# Mutating an antibody Fv against a putative addiction module antidote protein

The target was a putative addiction module antidote protein from Pseudomonadota.

Target sequence: MTLYARMEEAPDDAAFIAAALGDIARARGMSQLARDTGLGRESLYKALSGEGNPSFGTILKVIHALGLKLTATPAGPS

Starting Fv, numbered sequentially along each chain: VH: QVQLVQSGAEVKKPGASVKVSCKASGYTFIVFIIHWVRQAPGQGLEWMGYIKPLYGETKYNEKFKGKATMTSDTSASTAYMELSSLRSDDTAVYYCARSIVVSYAMDYWGQGTTVTVSS VL: DIVMTQSPSTLSASVGDRVTITCKASQSIEDYLAWYQQKPGKAPKLLISDADLLQSGVPSRFSGSGSGTEFTLTISSLQPDDFATYFCQQYDDDSLTFGQGTKLEIK

Backbone model:
């Protein structure tokens, strides 16, 4: 599974999405991510563990440092 | 109150198989990694592989490919490891342990399952 | 695989001693290193992650240091509860490896 497919396939739940983003982050390198975001290792671990409740700002920093862009797509009829 | 509880000790003959269970509680099972680690009598720790229950992704230490099969049942919050074609040198204590997806340090461990393979 | 070599294999010390256990990696693992304590008949217990991050509930007399290829675990003043076997473990790549262990014995 490609790194980006994990984000698309993650259940629509904050913990699952954070863990999926964490998989991408580890594959890219956690030390570099800490440097690029300016966040401490412990803060990144909490944010991306699937058990934390990270701020949206923290998640955006991670997304941008990974070279990703957050977009929104209209939900179809359920 | 994170807890990993493993199935009980097993005595097997060479050629048999065994399936060890690891039931998790106190955390969101599907988003954490479960590792399996073995320890032969009087020996050190040896990583066998992991499963990521969210996607069913597994990675095996090359030494255990074909010997070990790791699975999980998300609805039961349980991970399994099956060892096939048992030999006497498979006698060991087998641990499950968890980690988060971004750090593979293992913060909680099961109590261990002793598997004894004797003729 | 990344080989983790611990030294010494056995260390004899007295209560109150300062002890240092070392762990050497066959290639740089940055700071992706954990230390575990294991007592006979028990599962390992995580003491330190990321080379120097003390885990919750672990006494402050334990500390870790190092980066790259050389790492140390230090116990500043040994207590009776500290006589155990200690393992390092790398997680720089997904093929995790442990050191062979260091047995800390009462002198």
């Amino acid at each position: 599974m490609t790194l980006y497919a994990r984000m698309e396939e993650a259940p629509d739940d904050a913990a699952f999405i954070a863990a999926a983003l964490g998989d991408i982050a580890r594959a890219r390198g956690m030390s570099q991510l800490a440097r690029d975001t300016g966040l401490g290792r412990e803060s990144l671990y909490k944010a991306l563990s699937g058990e934390g409740n990270p701020s949206f700002g923290t998640i955006l920093k991670v997304i941008h440092a990974l070279g990703l862009k957050l977009t929104a797509t209209p939900a179809g009829p359920s | 109150q994170v807890q990993l509880v493993q199935s009980g000790a097993e005595v097997k003959k060479p050629g048999a198989s065994v399936k060890v269970s690891c039931k998790a509680s106190g955390y969101t099972f599907i988003v954490f990694i479960i590792h399996w680690v073995r320890q032969a009598p009087g020996q050190g720790l040896e990583w066998m592989g992991y499963i990521k229950p969210l996607y069913g992704e597994t990675k095996y230490n090359e030494k255990f490919k074909g010997k070990a099969t790791m699975t999980s049942d998300t609805s039961a919050s349980t991970a399994y490891m099956e060892l096939s074609s048992l030999r006497s040198d498979d006698t060991a204590v087998y641990y499950c342990a968890r980690s988060i997806v971004v750090s593979y340090a293992m913060d909680y461990w099961g109590q261990g399952t002793t598997v004894t393979v004797s003729s | 695989d990344i080989v983790m070599t611990q030294s010494p294999s056995t260390l004899s010390a007295s209560v109150g001693d300062r002890v240092t256990i070392t762990c050497k990696a066959s290639q740089s693992i940055e700071d992706y290193l954990a230390w575990y304590q294991q007592k006979p008949g028990k599962a390992p217990k995580l003491l330190i992650s990321d080379a120097d991050l003390l885990q919750s509930g672990v006494p402050s007399r334990f500390s870790g240091s190092g980066s790259g290829t050389e790492f140390t675990l230090t116990i500043s003043s040994l207590q009776p509860d500290d006589f155990a076997t200690y393992f390092c473990q790398q997680y720089d790549d997904d093929s995790l490896t442990f050191g062979q262990g260091t047995k800390l014995e009462i002198k």

All structures and outcomes were computed rather than measured, so real binding may differ.

## Heavy-chain K52Y and Y104P

The heavy-chain K52Y/Y104P variant, modelled in complex with the target, appeared to be a far weaker binder than the parent sequence. Heavy-chain K52 had formed a salt bridge with target D23, despite lying near the positive target R6, and heavy-chain Y104 had packed against target R26. The candidate could not be placed reliably on the target, and the paired mutations left the cause unresolved.

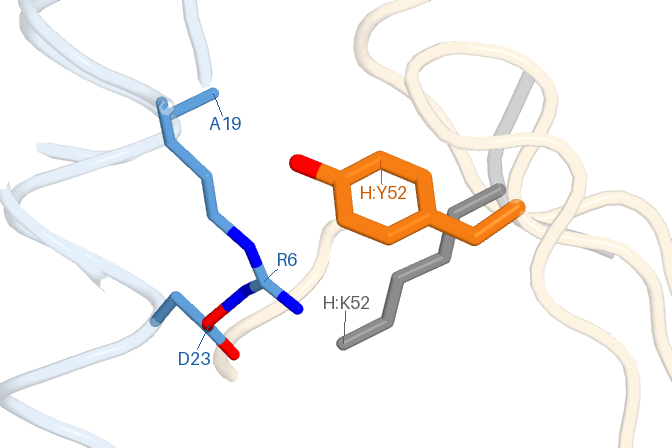
Heavy-chain K52Y is shown with the old side chain gray, the new one orange, and target R6, A19 and D23 blue. Dashes in these pictures mark polar contacts in a single prediction; a bond that most other predictions lack is treated as absent in the text.

## Heavy-chain Y55R and V101I

With heavy-chain Y55R and V101I in place, predicted engagement of the target was much poorer. Heavy-chain Y55 had rested against target R6 and hydrogen-bonded to its backbone, while heavy-chain V101 had touched target A19 and G22. No dependable complex emerged. Repulsion between the new arginine and target R6 was plausible, but neither mutation was tested alone.

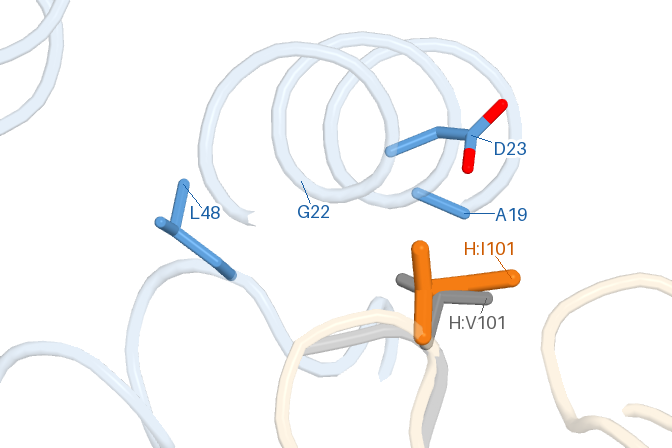
Heavy-chain V101I is shown with target A19, G22, D23 and L48.

## Heavy-chain T28R and light-chain D92Y

After heavy-chain T28R and light-chain D92Y, computed binding was about on par with the parent sequence. Heavy-chain T28 had only grazed target F16 and E51, whereas arginine formed a salt bridge with target D13. Light-chain position 92 stayed in marginal contact with target R26. The added ion pair brought no evident net benefit.

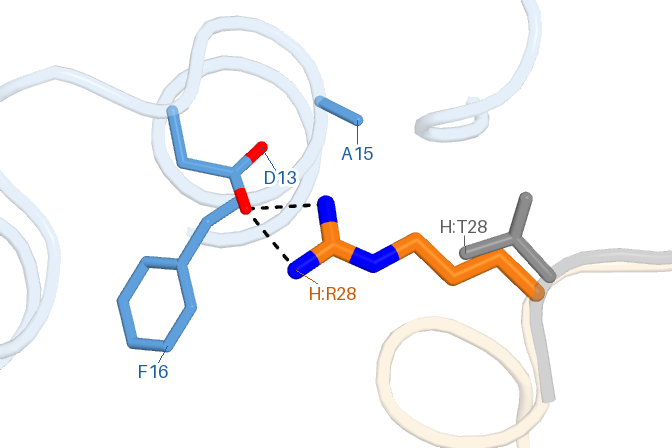
Heavy-chain T28R is shown with target D13, A15 and F16.

## Heavy-chain V101R and light-chain Y32F

Heavy-chain V101R and light-chain Y32F were predicted to leave the Fv about equally potent at binding. The arginine kept valine's contact with target A19 and paired with target D23, but approached the like charge of target R6. Light-chain F32 packed against target M30, giving up tyrosine's hydrogen bonds to target M30 and S31. Gains and losses may have cancelled.

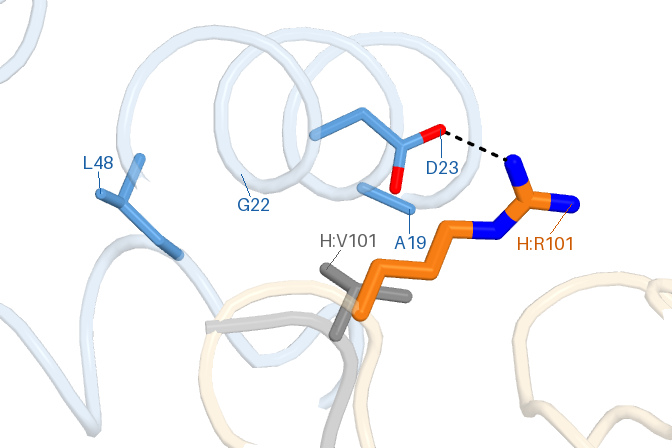
Heavy-chain V101R is shown with target A19, G22, D23 and L48.

## Heavy-chain V101R and V102F

Modelled with the target, the heavy-chain V101R/V102F variant seemed little different as a binder. Arginine again paired with target D23. Phenylalanine kept valine's contacts with target G22, M30, Y45 and L48 and added A25 and R26. Elsewhere, the salt bridge to target R41 shifted from light-chain D50 to D52. Broader contact did not translate into a predicted gain.

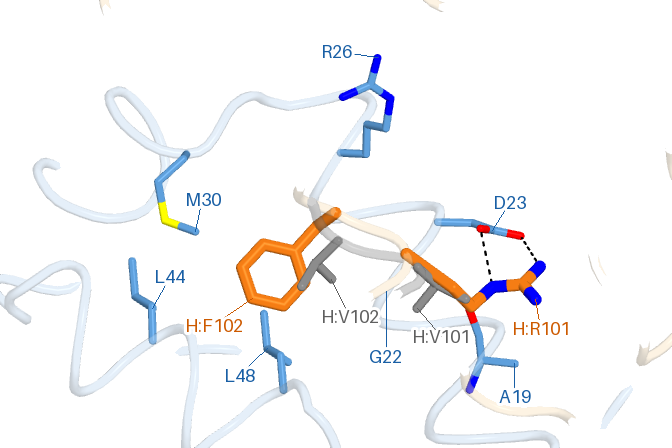
Heavy-chain V102F and V101R are shown with target A19, G22, D23, R26, M30, L44 and L48.

## Heavy-chain Y104D

With heavy-chain Y104D, the Fv was expected to engage the target far worse than the parent sequence did. Tyrosine had lain against target R26, and the aspartate variant had no credible bound arrangement. Although aspartate can pair with arginine, this site probably needed nonpolar surface against that side chain more than an opposite charge.

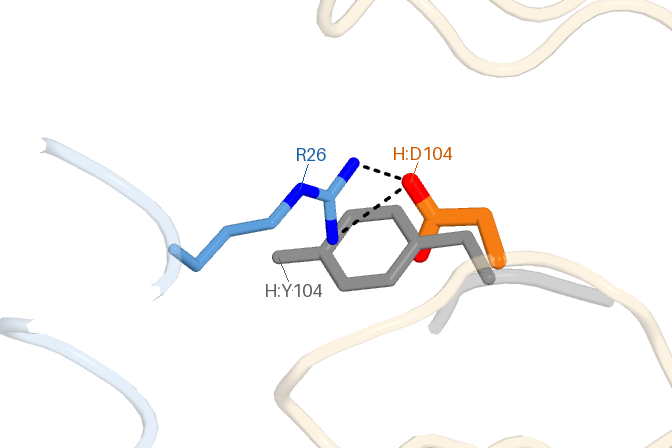
Heavy-chain Y104D is shown with target R26.

## Heavy-chain A105R and light-chain Y32F

Predicted binding after heavy-chain A105R and light-chain Y32F was better than that of the parent sequence, until then the starting Fv. Heavy-chain A105 had made no steady contact, but the longer arginine reached target Y45, which also gained a hydrogen bond from heavy-chain S103. Light-chain F32 again exchanged hydrogen bonds for packing against target M30. The contacts around target Y45 offered a likely explanation, although the arginine was never tested alone. Both mutations were carried forward.

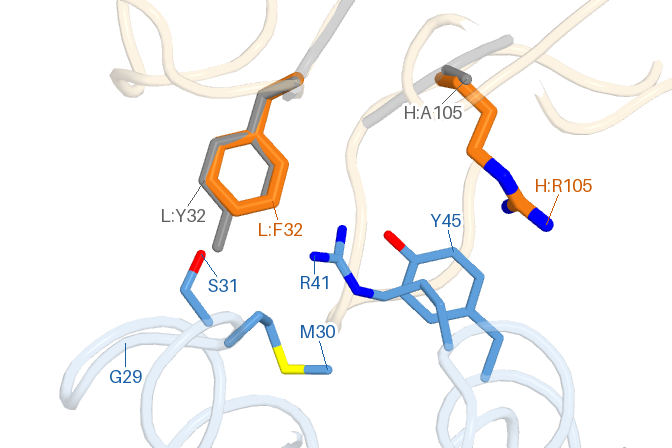
Light-chain Y32F and heavy-chain A105R are shown with target G29, M30, S31, R41 and Y45.

## Light-chain D50M

Light-chain D50M was predicted to make the Fv much less potent at binding than the new parent sequence. The aspartate had formed a salt bridge with target R41 and had both packed against and hydrogen-bonded to target Y45. Methionine could not reproduce those polar interactions, which may explain why no convincing complex was found.

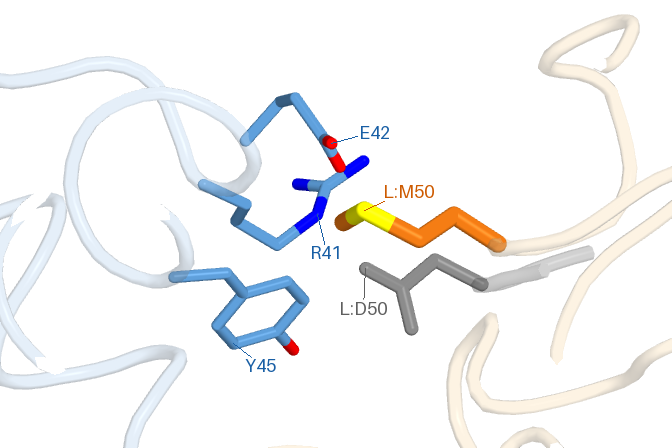
Light-chain D50M is shown with target R41, E42 and Y45.

## Heavy-chain Y27D and Y104I

The modelled heavy-chain Y27D/Y104I variant seemed to bind about as well as the parent sequence. Heavy-chain position 27 lost its faint contact with target E51, and nearby packing against target F16 receded. Isoleucine took over tyrosine's contact with target R26, suggesting that an aromatic ring was dispensable there.

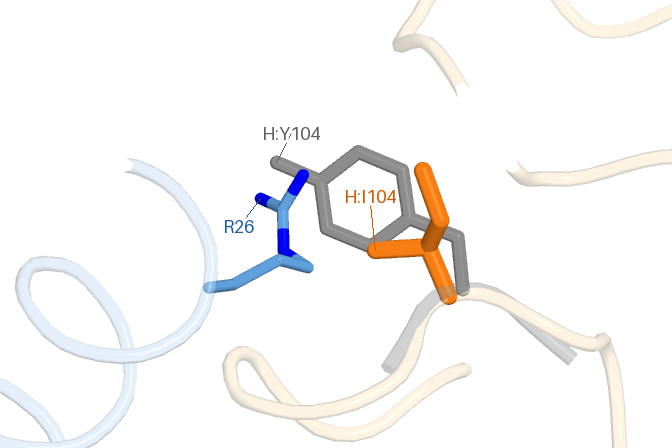
Heavy-chain Y104I is shown with target R26.

## Heavy-chain L54Y and light-chain D50P

With heavy-chain L54Y and light-chain D50P in place, computed engagement was far worse. Heavy-chain L54 had merely brushed target P11 and F16, whereas light-chain D50 had held target R41 and Y45. The candidate's placement was uncertain. Losing the carboxylate was the likelier cause, although proline's backbone constraint or tyrosine's bulk could have contributed.

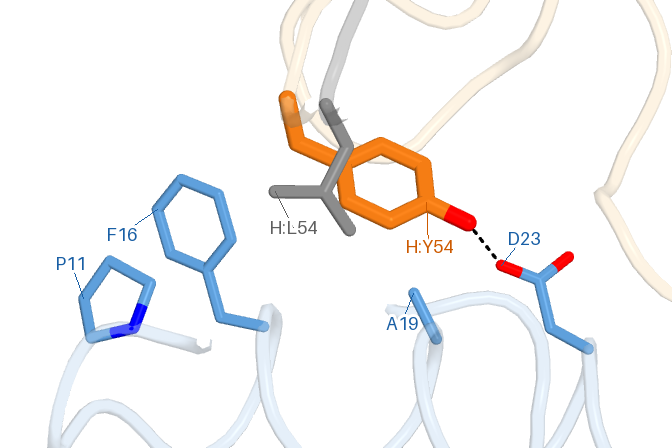
Heavy-chain L54Y is shown with target P11, F16, A19 and D23.

## Light-chain D50W

After light-chain D50W, predicted binding fell far below that of the parent sequence. A bulky, neutral ring replaced the carboxylate that had linked target R41 and Y45, and no reliable binding geometry remained. Three dissimilar replacements had now fared alike, pointing to a need for aspartate's charge and hydrogen bonding.

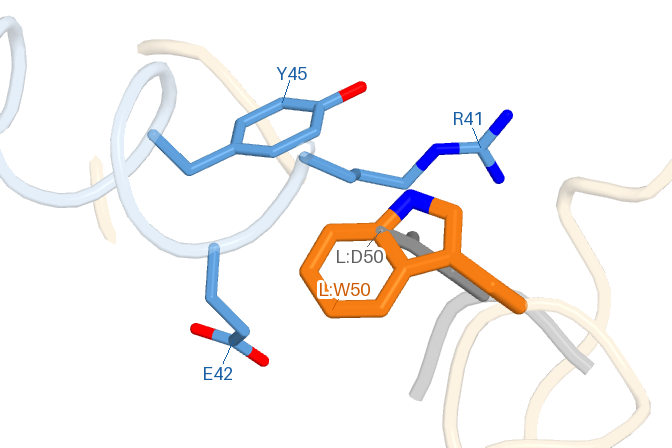
Light-chain D50W is shown with target R41, E42 and Y45.

## Heavy-chain G56D

Heavy-chain G56D was predicted to render the Fv more potent at binding. Neither glycine nor aspartate touched the target steadily, although the adjacent heavy-chain Y55 gained packing against target E9. The effect may have been indirect, through loop shape, but the contacts did not establish this. The mutation joined the parent sequence.

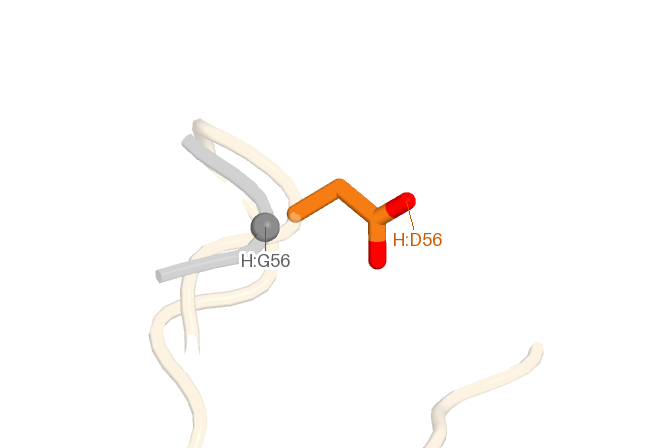
Heavy-chain G56D is shown with no target residue near enough to be drawn.

## Heavy-chain V102Y and light-chain D93Y

The variant with heavy-chain V102Y and light-chain D93Y, modelled with the target, seemed a much weaker binder. The valine had nestled among target G22, M30, Y45 and L48, and light-chain D93 had made a backbone hydrogen bond to target R26. The new contacts could not be assigned with confidence. Since phenylalanine had been tolerated at heavy-chain position 102, burying tyrosine's hydroxyl was one possible cost, and removing a negative charge near target R26 was another.

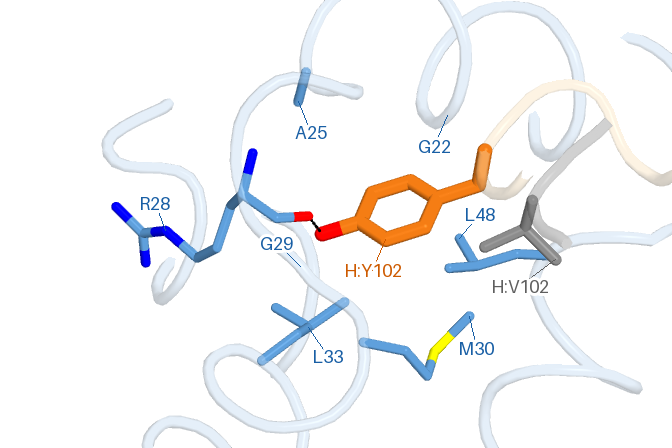
Heavy-chain V102Y is shown with target G22, A25, R28, G29, M30, L33 and L48.

## Heavy-chain I30A and V101M

With heavy-chain I30A and V101M, the Fv was expected to engage the target better than the parent sequence did. Alanine preserved isoleucine's contact with target F16. The valine had by now packed only against target D23, whereas the longer, flexible methionine also reached target A19. That fit may have outweighed the loss of hydrogen bonding between heavy-chain T28 and target E51, though neither mutation could be credited alone. Both were retained.

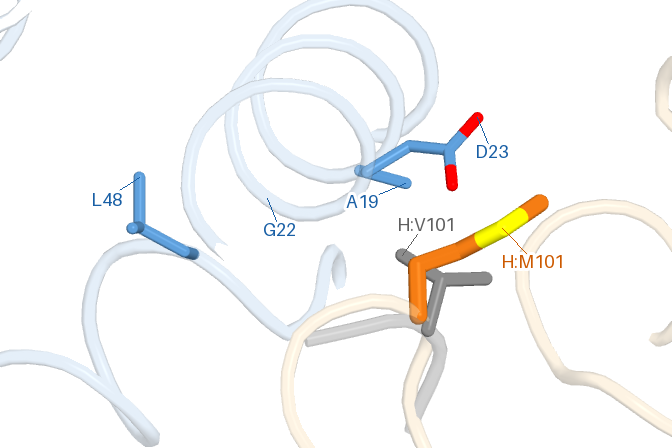
Heavy-chain V101M is shown with target A19, G22, D23 and L48.

## Heavy-chain F32H and Y104P

Computed binding after heavy-chain F32H and Y104P roughly matched that of the parent sequence, which was kept. Histidine preserved phenylalanine's packing against target E51 and added a hydrogen bond, while proline maintained contact with target R26. This tolerance of proline cast suspicion on heavy-chain K52Y in the first candidate, although the backgrounds differed.

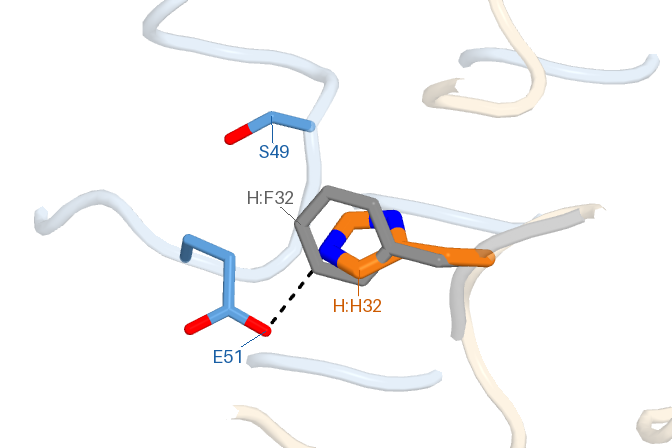
Heavy-chain F32H is shown with target S49 and E51.

## The final sequence and the target's preferences

The best design carried heavy-chain I30A, G56D, V101M and A105R with light-chain Y32F. It was predicted to bind far better than the starting Fv, and its interface was modelled with moderate confidence.

Final Fv: VH: QVQLVQSGAEVKKPGASVKVSCKASGYTFAVFIIHWVRQAPGQGLEWMGYIKPLYDETKYNEKFKGKATMTSDTSASTAYMELSSLRSDDTAVYYCARSIMVSYRMDYWGQGTTVTVSS VL: DIVMTQSPSTLSASVGDRVTITCKASQSIEDFLAWYQQKPGKAPKLLISDADLLQSGVPSRFSGSGSGTEFTLTISSLQPDDFATYFCQQYDDDSLTFGQGTKLEIK

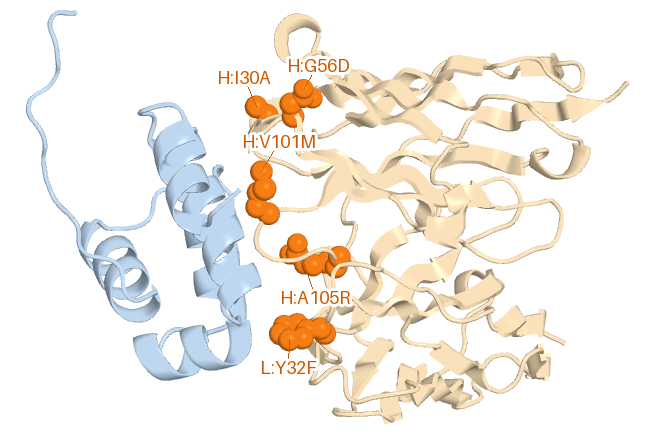
The final complex is shown with the target pale blue, the Fv pale orange and the mutated side chains as orange spheres.

The predictions favored a nonpolar center, with heavy-chain I100, M101 and V102 covering target A19, G22, M30, Y45 and L48. Heavy-chain S103 and R105 added hydrogen bonding and packing at target Y45, and light-chain F32 lay against target M30. Small nonpolar side chains sufficed at heavy-chain positions 30 and 31, beside target F16. Heavy-chain position 104 appeared to need a packing surface for target R26, which tyrosine, isoleucine or proline could supply.

Around this center, the favored designs kept complementary charges: light-chain D31 and especially D50 for target R41, light-chain D94 for target R26, heavy-chain E57 for target R6, and heavy-chain K52 for target D23. The predictions argued most clearly against replacing light-chain D50 or placing aspartate at heavy-chain position 104. Heavy-chain K52Y, Y55R and V102Y and light-chain D93Y also warranted caution, although that evidence came only from paired mutations.